# Reshaping a minibinder against a Bacillaceae tail protein

The binder covered a largely hydrophobic face of β-strands on a Bacillaceae tail protein, bordered by loops that mixed greasy and charged side chains. All structures and binding outcomes here were computed, and none was checked by experiment.

Target sequence: MSKTIGEAYNEIINKVIEILNAERVEGGKLEGVKRIIRGDRTKGVIKPPVIWVYQDQITSEEITSRKERKTLPLILVAVYQSNDPEKGHINSTDLVDKALNIVLKDRQLGGFSYIYDIKSGPFEPSSPLFADESGVYGAGATVNILFDIIRD

Starting binder, 82 residues: MKLFSIKEIRNADDEELFKIFAKLFKKVLDFDLLKDEKFKKDLEEQLEEVLKQAKKREKKGSTRFYFLKTYTKILLTFVRNN

This is the structural model for those sequences.
């Protein structure tokens, strides 16, 4: 039975969140991050530092008559709070870069056969989007997950 | 109470729009304020106008506004879920 787009993209997002959460432990690369947030479902109090994982529109390319390659852009947003603007900008940018590197480490996310590749996309350092006066600093990165759907 | 009028957001230049977004973002993090239905509704309306403006300015080819659009969508989703 062929895997549906909905099944594949949910498995991918859930795995990304699992991989990121695994690094929040003491000694992990994301130690100190309070929460990994799936942006379309999360409720409740948000206390920085956090990482938001948000899915953007899936696009498609026909590879053969029976095979389509989907591109899932996942947007990673690190949010950091600080009274010191320099720390705010540096730490939010550093945090999203760490998250991006964790996701890029394994191009198959631990063995998903339908994943063709994982590529970094646009990266947005903190300083242009978040004015210093707010005390809230965010940085963003895009990871493009390419996965194949077989149509029977 | 609104932090910014809709007209203020609509007429903001690029730098002012980012400053408006940052101040609204800080309010989203204040969960006690989100319990106030009037404040939450006003915040939603303000974020909707920021989103509209980000989409307009993104169409002029600016990567800054792609991320502003994306961040504003994320915040709107969060506000609406709470």

The binder's second and fifth helices made most of the contacts. The second set Phe18, Phe21 and Phe25 against the target's Leu129, Phe130, Val79 and Val136. The fifth lay across the strands, with Phe67 at the target's Pro122–Glu124 stretch and Ile74 on its Trp52 and Tyr54. Each step mutated the best design so far, initially this starting binder.

## Step 1: Ala22Arg and Phe67Leu

In simulations of the complex, the Ala22Arg/Phe67Leu variant was predicted to bind far less favorably than the starting design. Ala22 had grazed the target's Phe130 and Ser134, while Phe67 had rested on its Pro122, Phe123, Glu124 and Gly140. The variant had no reliable placement on the target, so its contacts could not explain the loss. Both mutations were discarded.

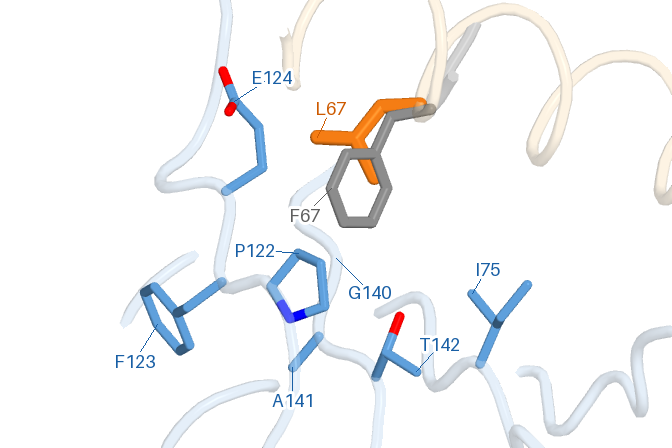
Phe67Leu near the target's Ile75, Pro122, Phe123, Glu124 and Gly140, with the old side chain gray, the new one orange and target residues blue. The close-ups each come from a single predicted structure, whose polar contacts are dashed; some don't hold up in repeat predictions, and the text doesn't count them.

## Step 2: Phe67Leu

With Phe67Leu alone, predicted affinity fell. Leucine kept the target's Glu124 and reached its Leu129, but let go of Pro122, Phe123 and Gly140. It probably could not cover the patch as a broad ring did, and Phe67 stayed. The milder loss than in step 1 suggested that the long, charged Arg22 had done additional harm there.

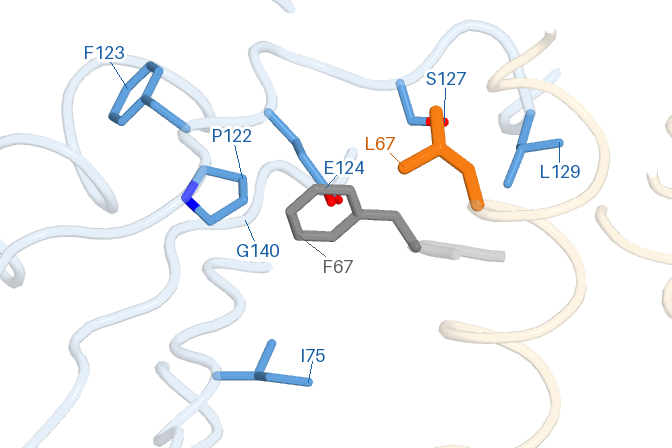
Phe67Leu beside the target's Pro122, Phe123, Glu124, Leu129 and Gly140.

## Step 3: Phe18Ser and Ala22Gly

The predicted binding outlook for Phe18Ser with Ala22Gly was about neutral. Serine still touched the target's Leu129, as Phe18 had, and position 22 remained at the fringe of the same loop. The binder's Tyr71 gained a hydrogen bond to the target's Glu124, while its Leu29 left the target's Pro48. Gains and losses may have cancelled, and the pair was not kept.

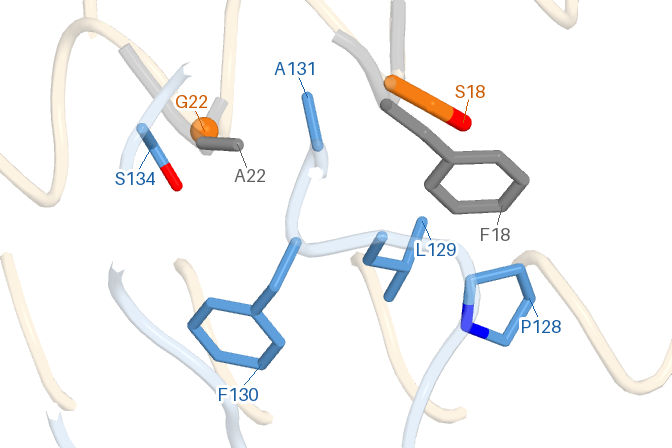
Ala22Gly and Phe18Ser along the target's Pro128, Leu129, Phe130 and Ser134.

## Step 4: Phe21Leu and Phe67Asn

The Phe21Leu/Phe67Asn variant was predicted to bind less strongly than the best design so far and was set aside. It removed the ring lying on the target's Phe130 and the one beside its Pro122. Lost aromatic packing was a plausible cause, but the modelled complex was too uncertain to show what either replacement did.

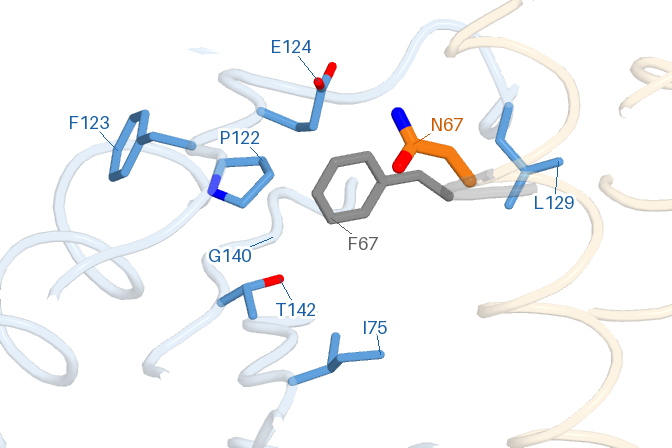
Phe67Asn near the target's Ile75, Pro122, Phe123, Glu124 and Gly140.

## Step 5: Phe67Lys and Phe78Val

Phe67Lys with Phe78Val was predicted to reduce affinity. Of the target residues Phe67 had covered, lysine kept only Glu124. Near the far end of the helix, valine held the target's Trp52 but no longer reached Ile46. Both sites lost hydrophobic coverage, so either could have been responsible, and both phenylalanines were retained.

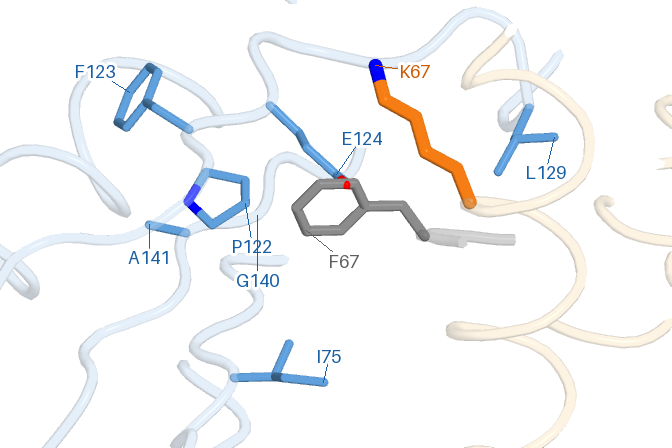
Phe67Lys among the target's Pro122, Phe123, Glu124 and Gly140.

## Step 6: Lys73Glu and Thr77Ile

In the modelled complex, the Lys73Glu/Thr77Ile variant bound more favorably and became the best design so far. Both original residues, a turn apart on the fifth helix, had only brushed the target. Glu73 now hydrogen-bonded to the target's Tyr54, and Ile77 packed against that tyrosine and Asp40. Tyrosine offers both a polar hydroxyl and a greasy ring, which the pair seemed to suit, though their separate contributions were unknown.

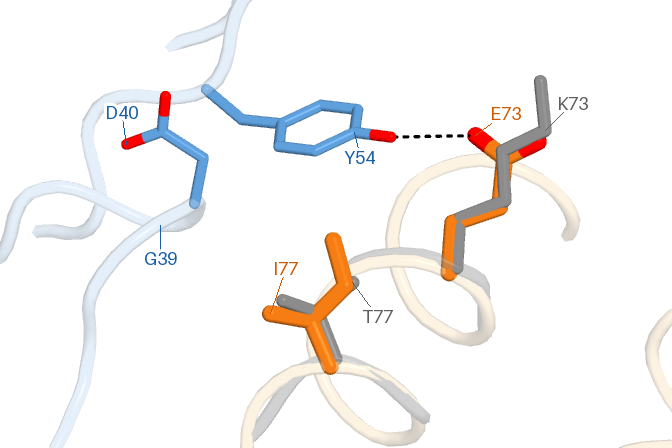
Thr77Ile and Lys73Glu beside the target's Gly39, Asp40 and Tyr54.

## Step 7: Thr63Gln

For Thr63Gln, computed affinity rose, and the mutation was carried forward. Threonine had made only glancing contact with the target's Pro122 and Glu124. Glutamine packed on Pro122 and hydrogen-bonded to Glu124 and the backbone of Phe123. Its longer reach and its amide, which can both donate and accept hydrogen bonds, probably matched this strand's available polar groups.

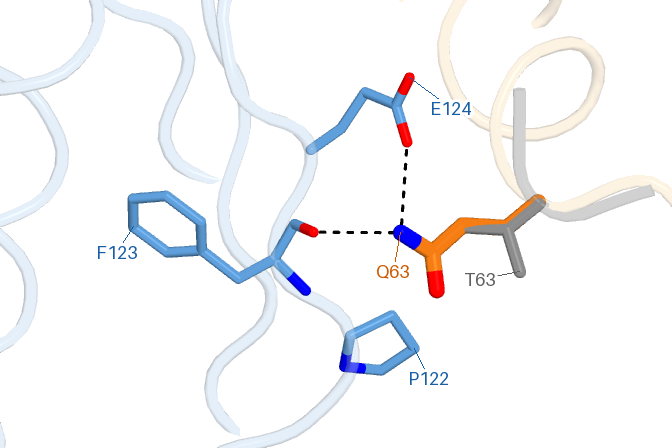
Thr63Gln against the target's Pro122, Phe123 and Glu124.

## Step 8: Lys19Arg

The binding forecast for Lys19Arg was essentially neutral. Lysine had made no lasting contact, and arginine merely skimmed the target's Leu129. The binder's Phe25 picked up the target's Phe130 without evident benefit. Exchanging positive side chains at the rim apparently mattered little, and Lys19 remained.

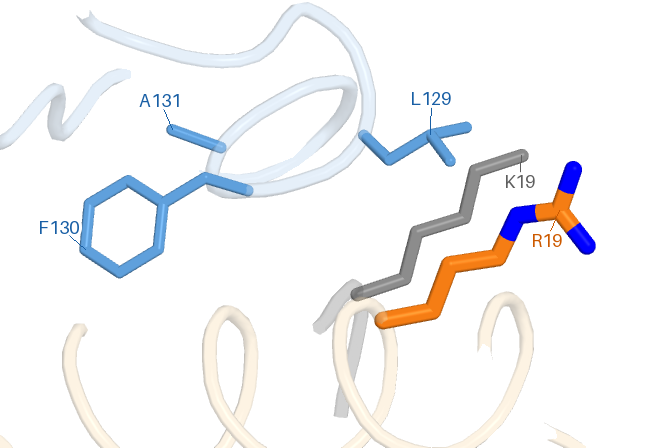
Lys19Arg near the target's Leu129, Phe130 and Ala131.

## Step 9: Phe18Ser

On its own, Phe18Ser was predicted to bind less strongly than the best design so far and was dropped. Serine still met the target's Leu129, though with much less nonpolar surface to offer, and the binder's Lys23 lost a salt bridge to the target's Glu133. The mutation had been tolerated in step 3, so its cost may have depended on Gly22 or on the changes adopted since.

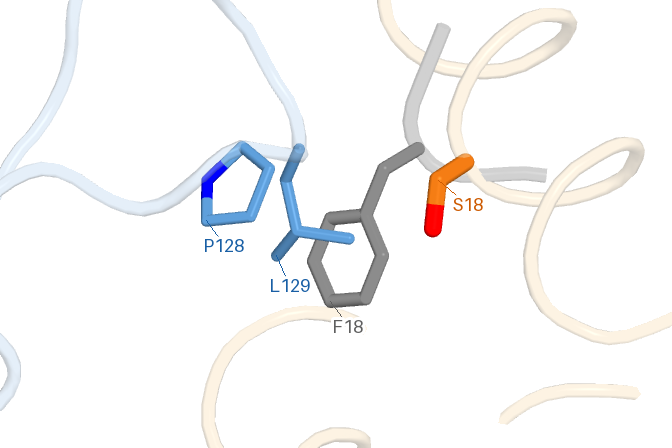
Phe18Ser beside the target's Pro128 and Leu129.

## Step 10: Ala22Gly and Tyr71Phe

Ala22Gly with Tyr71Phe was predicted to enhance affinity, and both were adopted. Tyr71 had packed on the target's Val77 and hydrogen-bonded to its Gly140 backbone. Phenylalanine gave up that bond but touched Leu129, Phe130, Gly138 and Ala139 as well as Val77. Gly22, like alanine, made only light contact. The binder's Arg64 gained a hydrogen bond to the target's Pro128 backbone, while the salt bridge to its Glu133 disappeared. Removing a hydroxyl and a methyl may have let the surfaces nest more closely, but neither mutation could be credited alone.

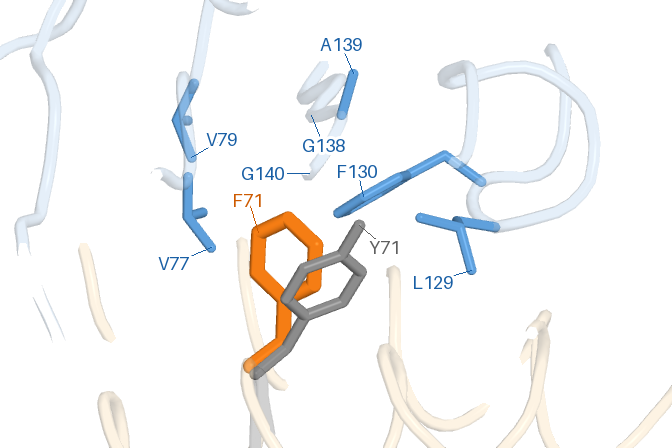
Tyr71Phe among the target's Val77, Leu129, Phe130, Gly138, Ala139 and Gly140.

## Step 11: Phe25Leu and Phe31Tyr

The Phe25Leu/Phe31Tyr variant was predicted to bind less favorably than the best design so far and was not kept. Phe25 had spanned the target's Val79, Phe130 and Val136, whereas leucine reached only Val136. Tyr31, on the third helix, retained the target's Val45 and added Gly44. Thinner packing at position 25 seemed the likelier cause, although the binder's Arg64 also lost its hold on the target's Pro128.

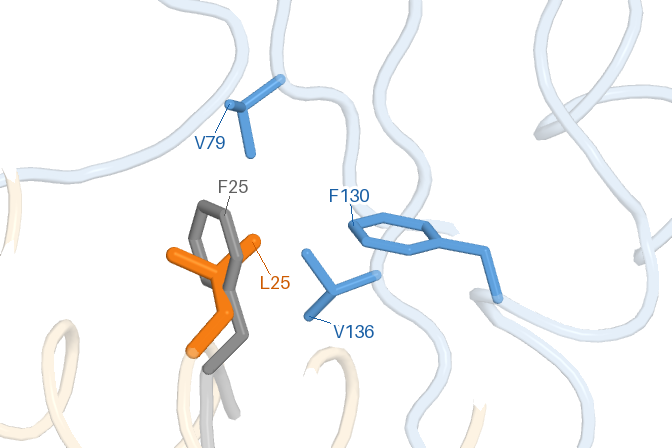
Phe25Leu facing the target's Val79, Phe130 and Val136.

## Step 12: Phe18Met and Gln63Leu

With Phe18Met and Gln63Leu, predicted affinity fell sharply, and the pair was rejected. Methionine hardly reached the target's Leu129, where Phe18 had packed. Leu63 stayed on the target's Pro122 but could not hydrogen-bond to Phe123 or Glu124, and neighbouring binder residue Arg64 left the target's Pro128. This fitted a need for glutamine's amide as well as its length, though Met18 may have shared the blame.

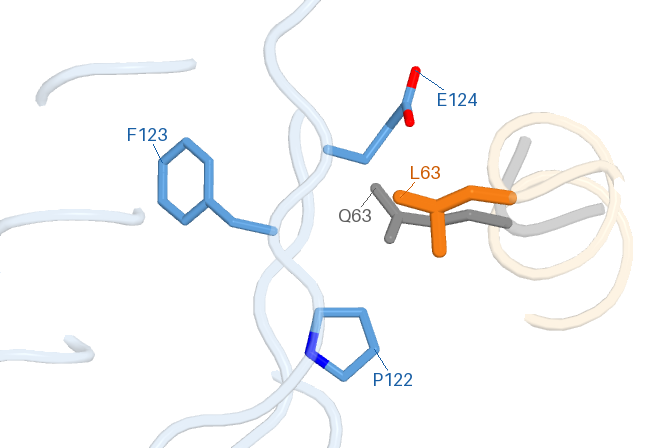
Gln63Leu against the target's Pro122, Phe123 and Glu124.

## Step 13: Phe21Gln and Glu73Pro

The computed binding outlook for Phe21Gln with Glu73Pro was strongly negative. Position 21 lost the target's Phe130, and position 73 lost both its packing and its hydrogen bond with the target's Tyr54. Proline lacks the backbone NH that a helix relies on, so distortion might explain why the binder's Gln63, further back along that helix, also lost its contacts. Neither mutation was kept.

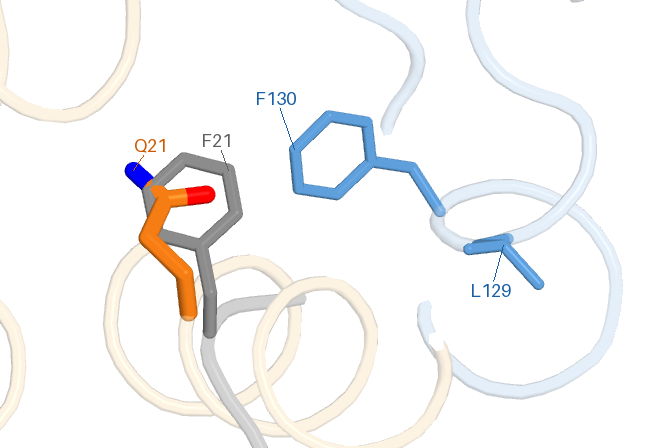
Phe21Gln near the target's Leu129 and Phe130.

## Step 14: Phe71Met and Glu73Met

The Phe71Met/Glu73Met variant was expected to bind far less strongly and was discarded. Met71 kept the target's Val77 and Phe130 but missed Leu129, Gly138 and Ala139. Met73 touched the target's Tyr54 without a hydrogen bond, and the binder's Ile77 slipped off that tyrosine. Flexible, nonpolar methionine apparently could not stand in for both a flat ring and a carboxylate.

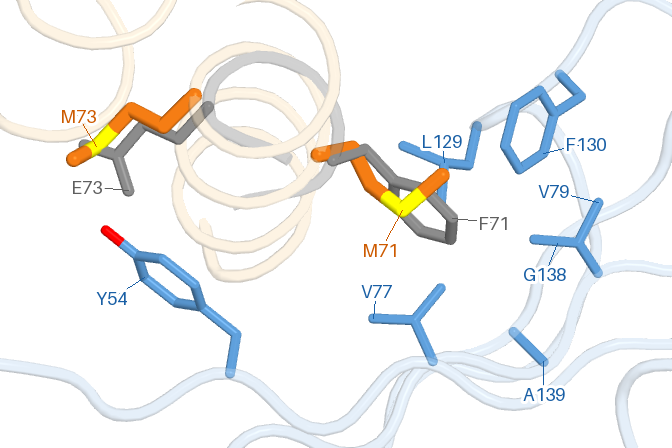
Phe71Met and Glu73Met over the target's Tyr54, Val77, Leu129, Phe130, Gly138 and Ala139.

## Step 15: Lys26Glu and Ile74Val

Lys26Glu with Ile74Val was predicted to lower affinity, so neither was adopted. Glu26 packed on the target's Val136, which lysine had only brushed. Val74 kept the target's Trp52 and Tyr54 but traded Val77 for Gly39. The binder's Phe71 moved onto Trp52 and away from the target's Leu129, Phe130 and Gly138. The shorter valine may have unsettled this central packing, although the charge reversal could also have contributed.

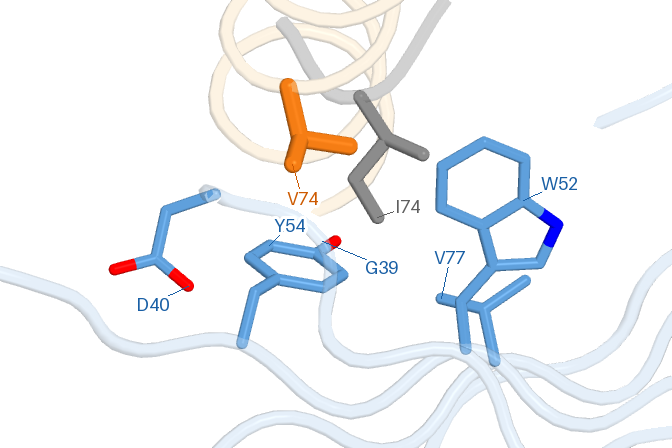
Ile74Val among the target's Gly39, Trp52, Tyr54 and Val77.

## Step 16: Phe18Asn and Ile77Thr

In the modelled complex, the Phe18Asn/Ile77Thr variant bound much less favorably and was abandoned. Asn18 stayed on the target's Leu129 and added a hydrogen bond to its Pro128 backbone. Thr77 kept the target's Asp40 but lost Tyr54, and the binder's Tyr66 and Phe67 both left the target's Ile75. The new bond apparently could not repay the lost hydrophobic contact.

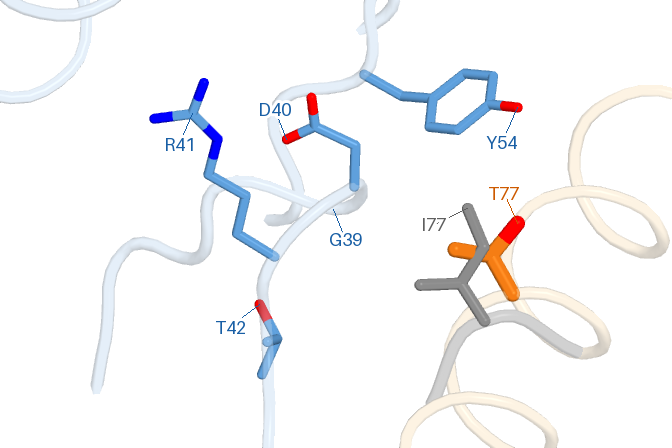
Ile77Thr beside the target's Gly39, Asp40 and Tyr54.

## Step 17: Arg64Lys and Ile77Thr

For Arg64Lys with Ile77Thr, modelled affinity dropped steeply, and the pair was rejected. Lysine kept the positive charge but lost arginine's packing and backbone hydrogen bond at the target's Pro128. Thr77 again missed the target's Tyr54, and the binder's Thr70 and Glu73 lost their packing and hydrogen bond there, respectively. Two large losses involving Thr77 pointed to isoleucine's value, though the reversal was never tested alone.

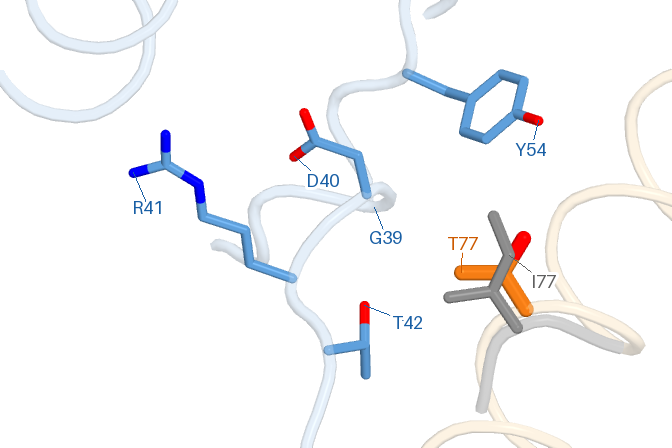
Ile77Thr near the target's Asp40, Thr42 and Tyr54.

## The resulting design

The best design overall came from step 10 and carried Ala22Gly, Thr63Gln, Tyr71Phe, Lys73Glu and Thr77Ile. It was predicted to bind far better than the starting binder, with a confidently modelled interface.

Final sequence: MKLFSIKEIRNADDEELFKIFGKLFKKVLDFDLLKDEKFKKDLEEQLEEVLKQAKKREKKGSQRFYFLKTFTEILLIFVRNN

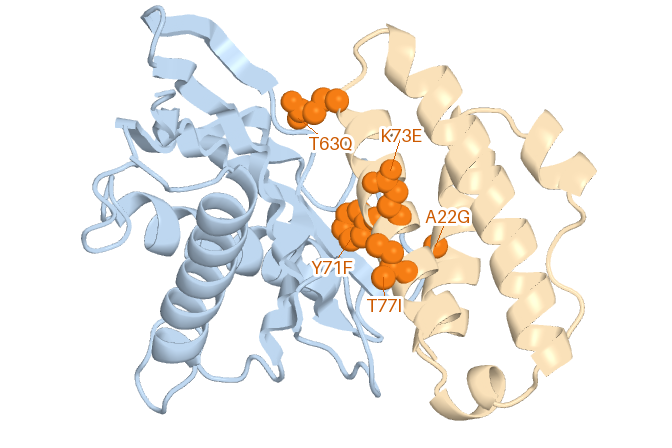
The whole final complex, with the target pale blue, the binder pale orange and the side chains that differ from the start as orange spheres.

## What this target wants from a binder

The predictions favored a broad hydrophobic centre. The binder's Phe67 and Phe71 covered the target's strands around Ile75, Val77 and Gly138–Ala141, while its Phe18, Phe21 and Phe25 met the target's Leu129, Phe130 and nearby valines. Binder residues Leu29, Ile74 and Phe78 extended that packing toward the target's Ile46 and Trp52.

Around this centre, they favored polar side chains with specific partners: the binder's Gln63 at the target's Phe123 and Glu124, Arg64 at the Pro128 backbone, and Glu73 at Tyr54, with nonpolar Ile77 alongside. Binder position 22 appeared to suit a small residue.

The predictions generally disfavored replacing interface rings with smaller, flexible or polar side chains, shortening Ile74 or Ile77, removing those polar contacts, or putting proline in the fifth helix. Most of this evidence came from paired mutations. The clearest single-residue preferences were phenylalanine at 67, glutamine at 63 and, depending on its surroundings, phenylalanine at 18.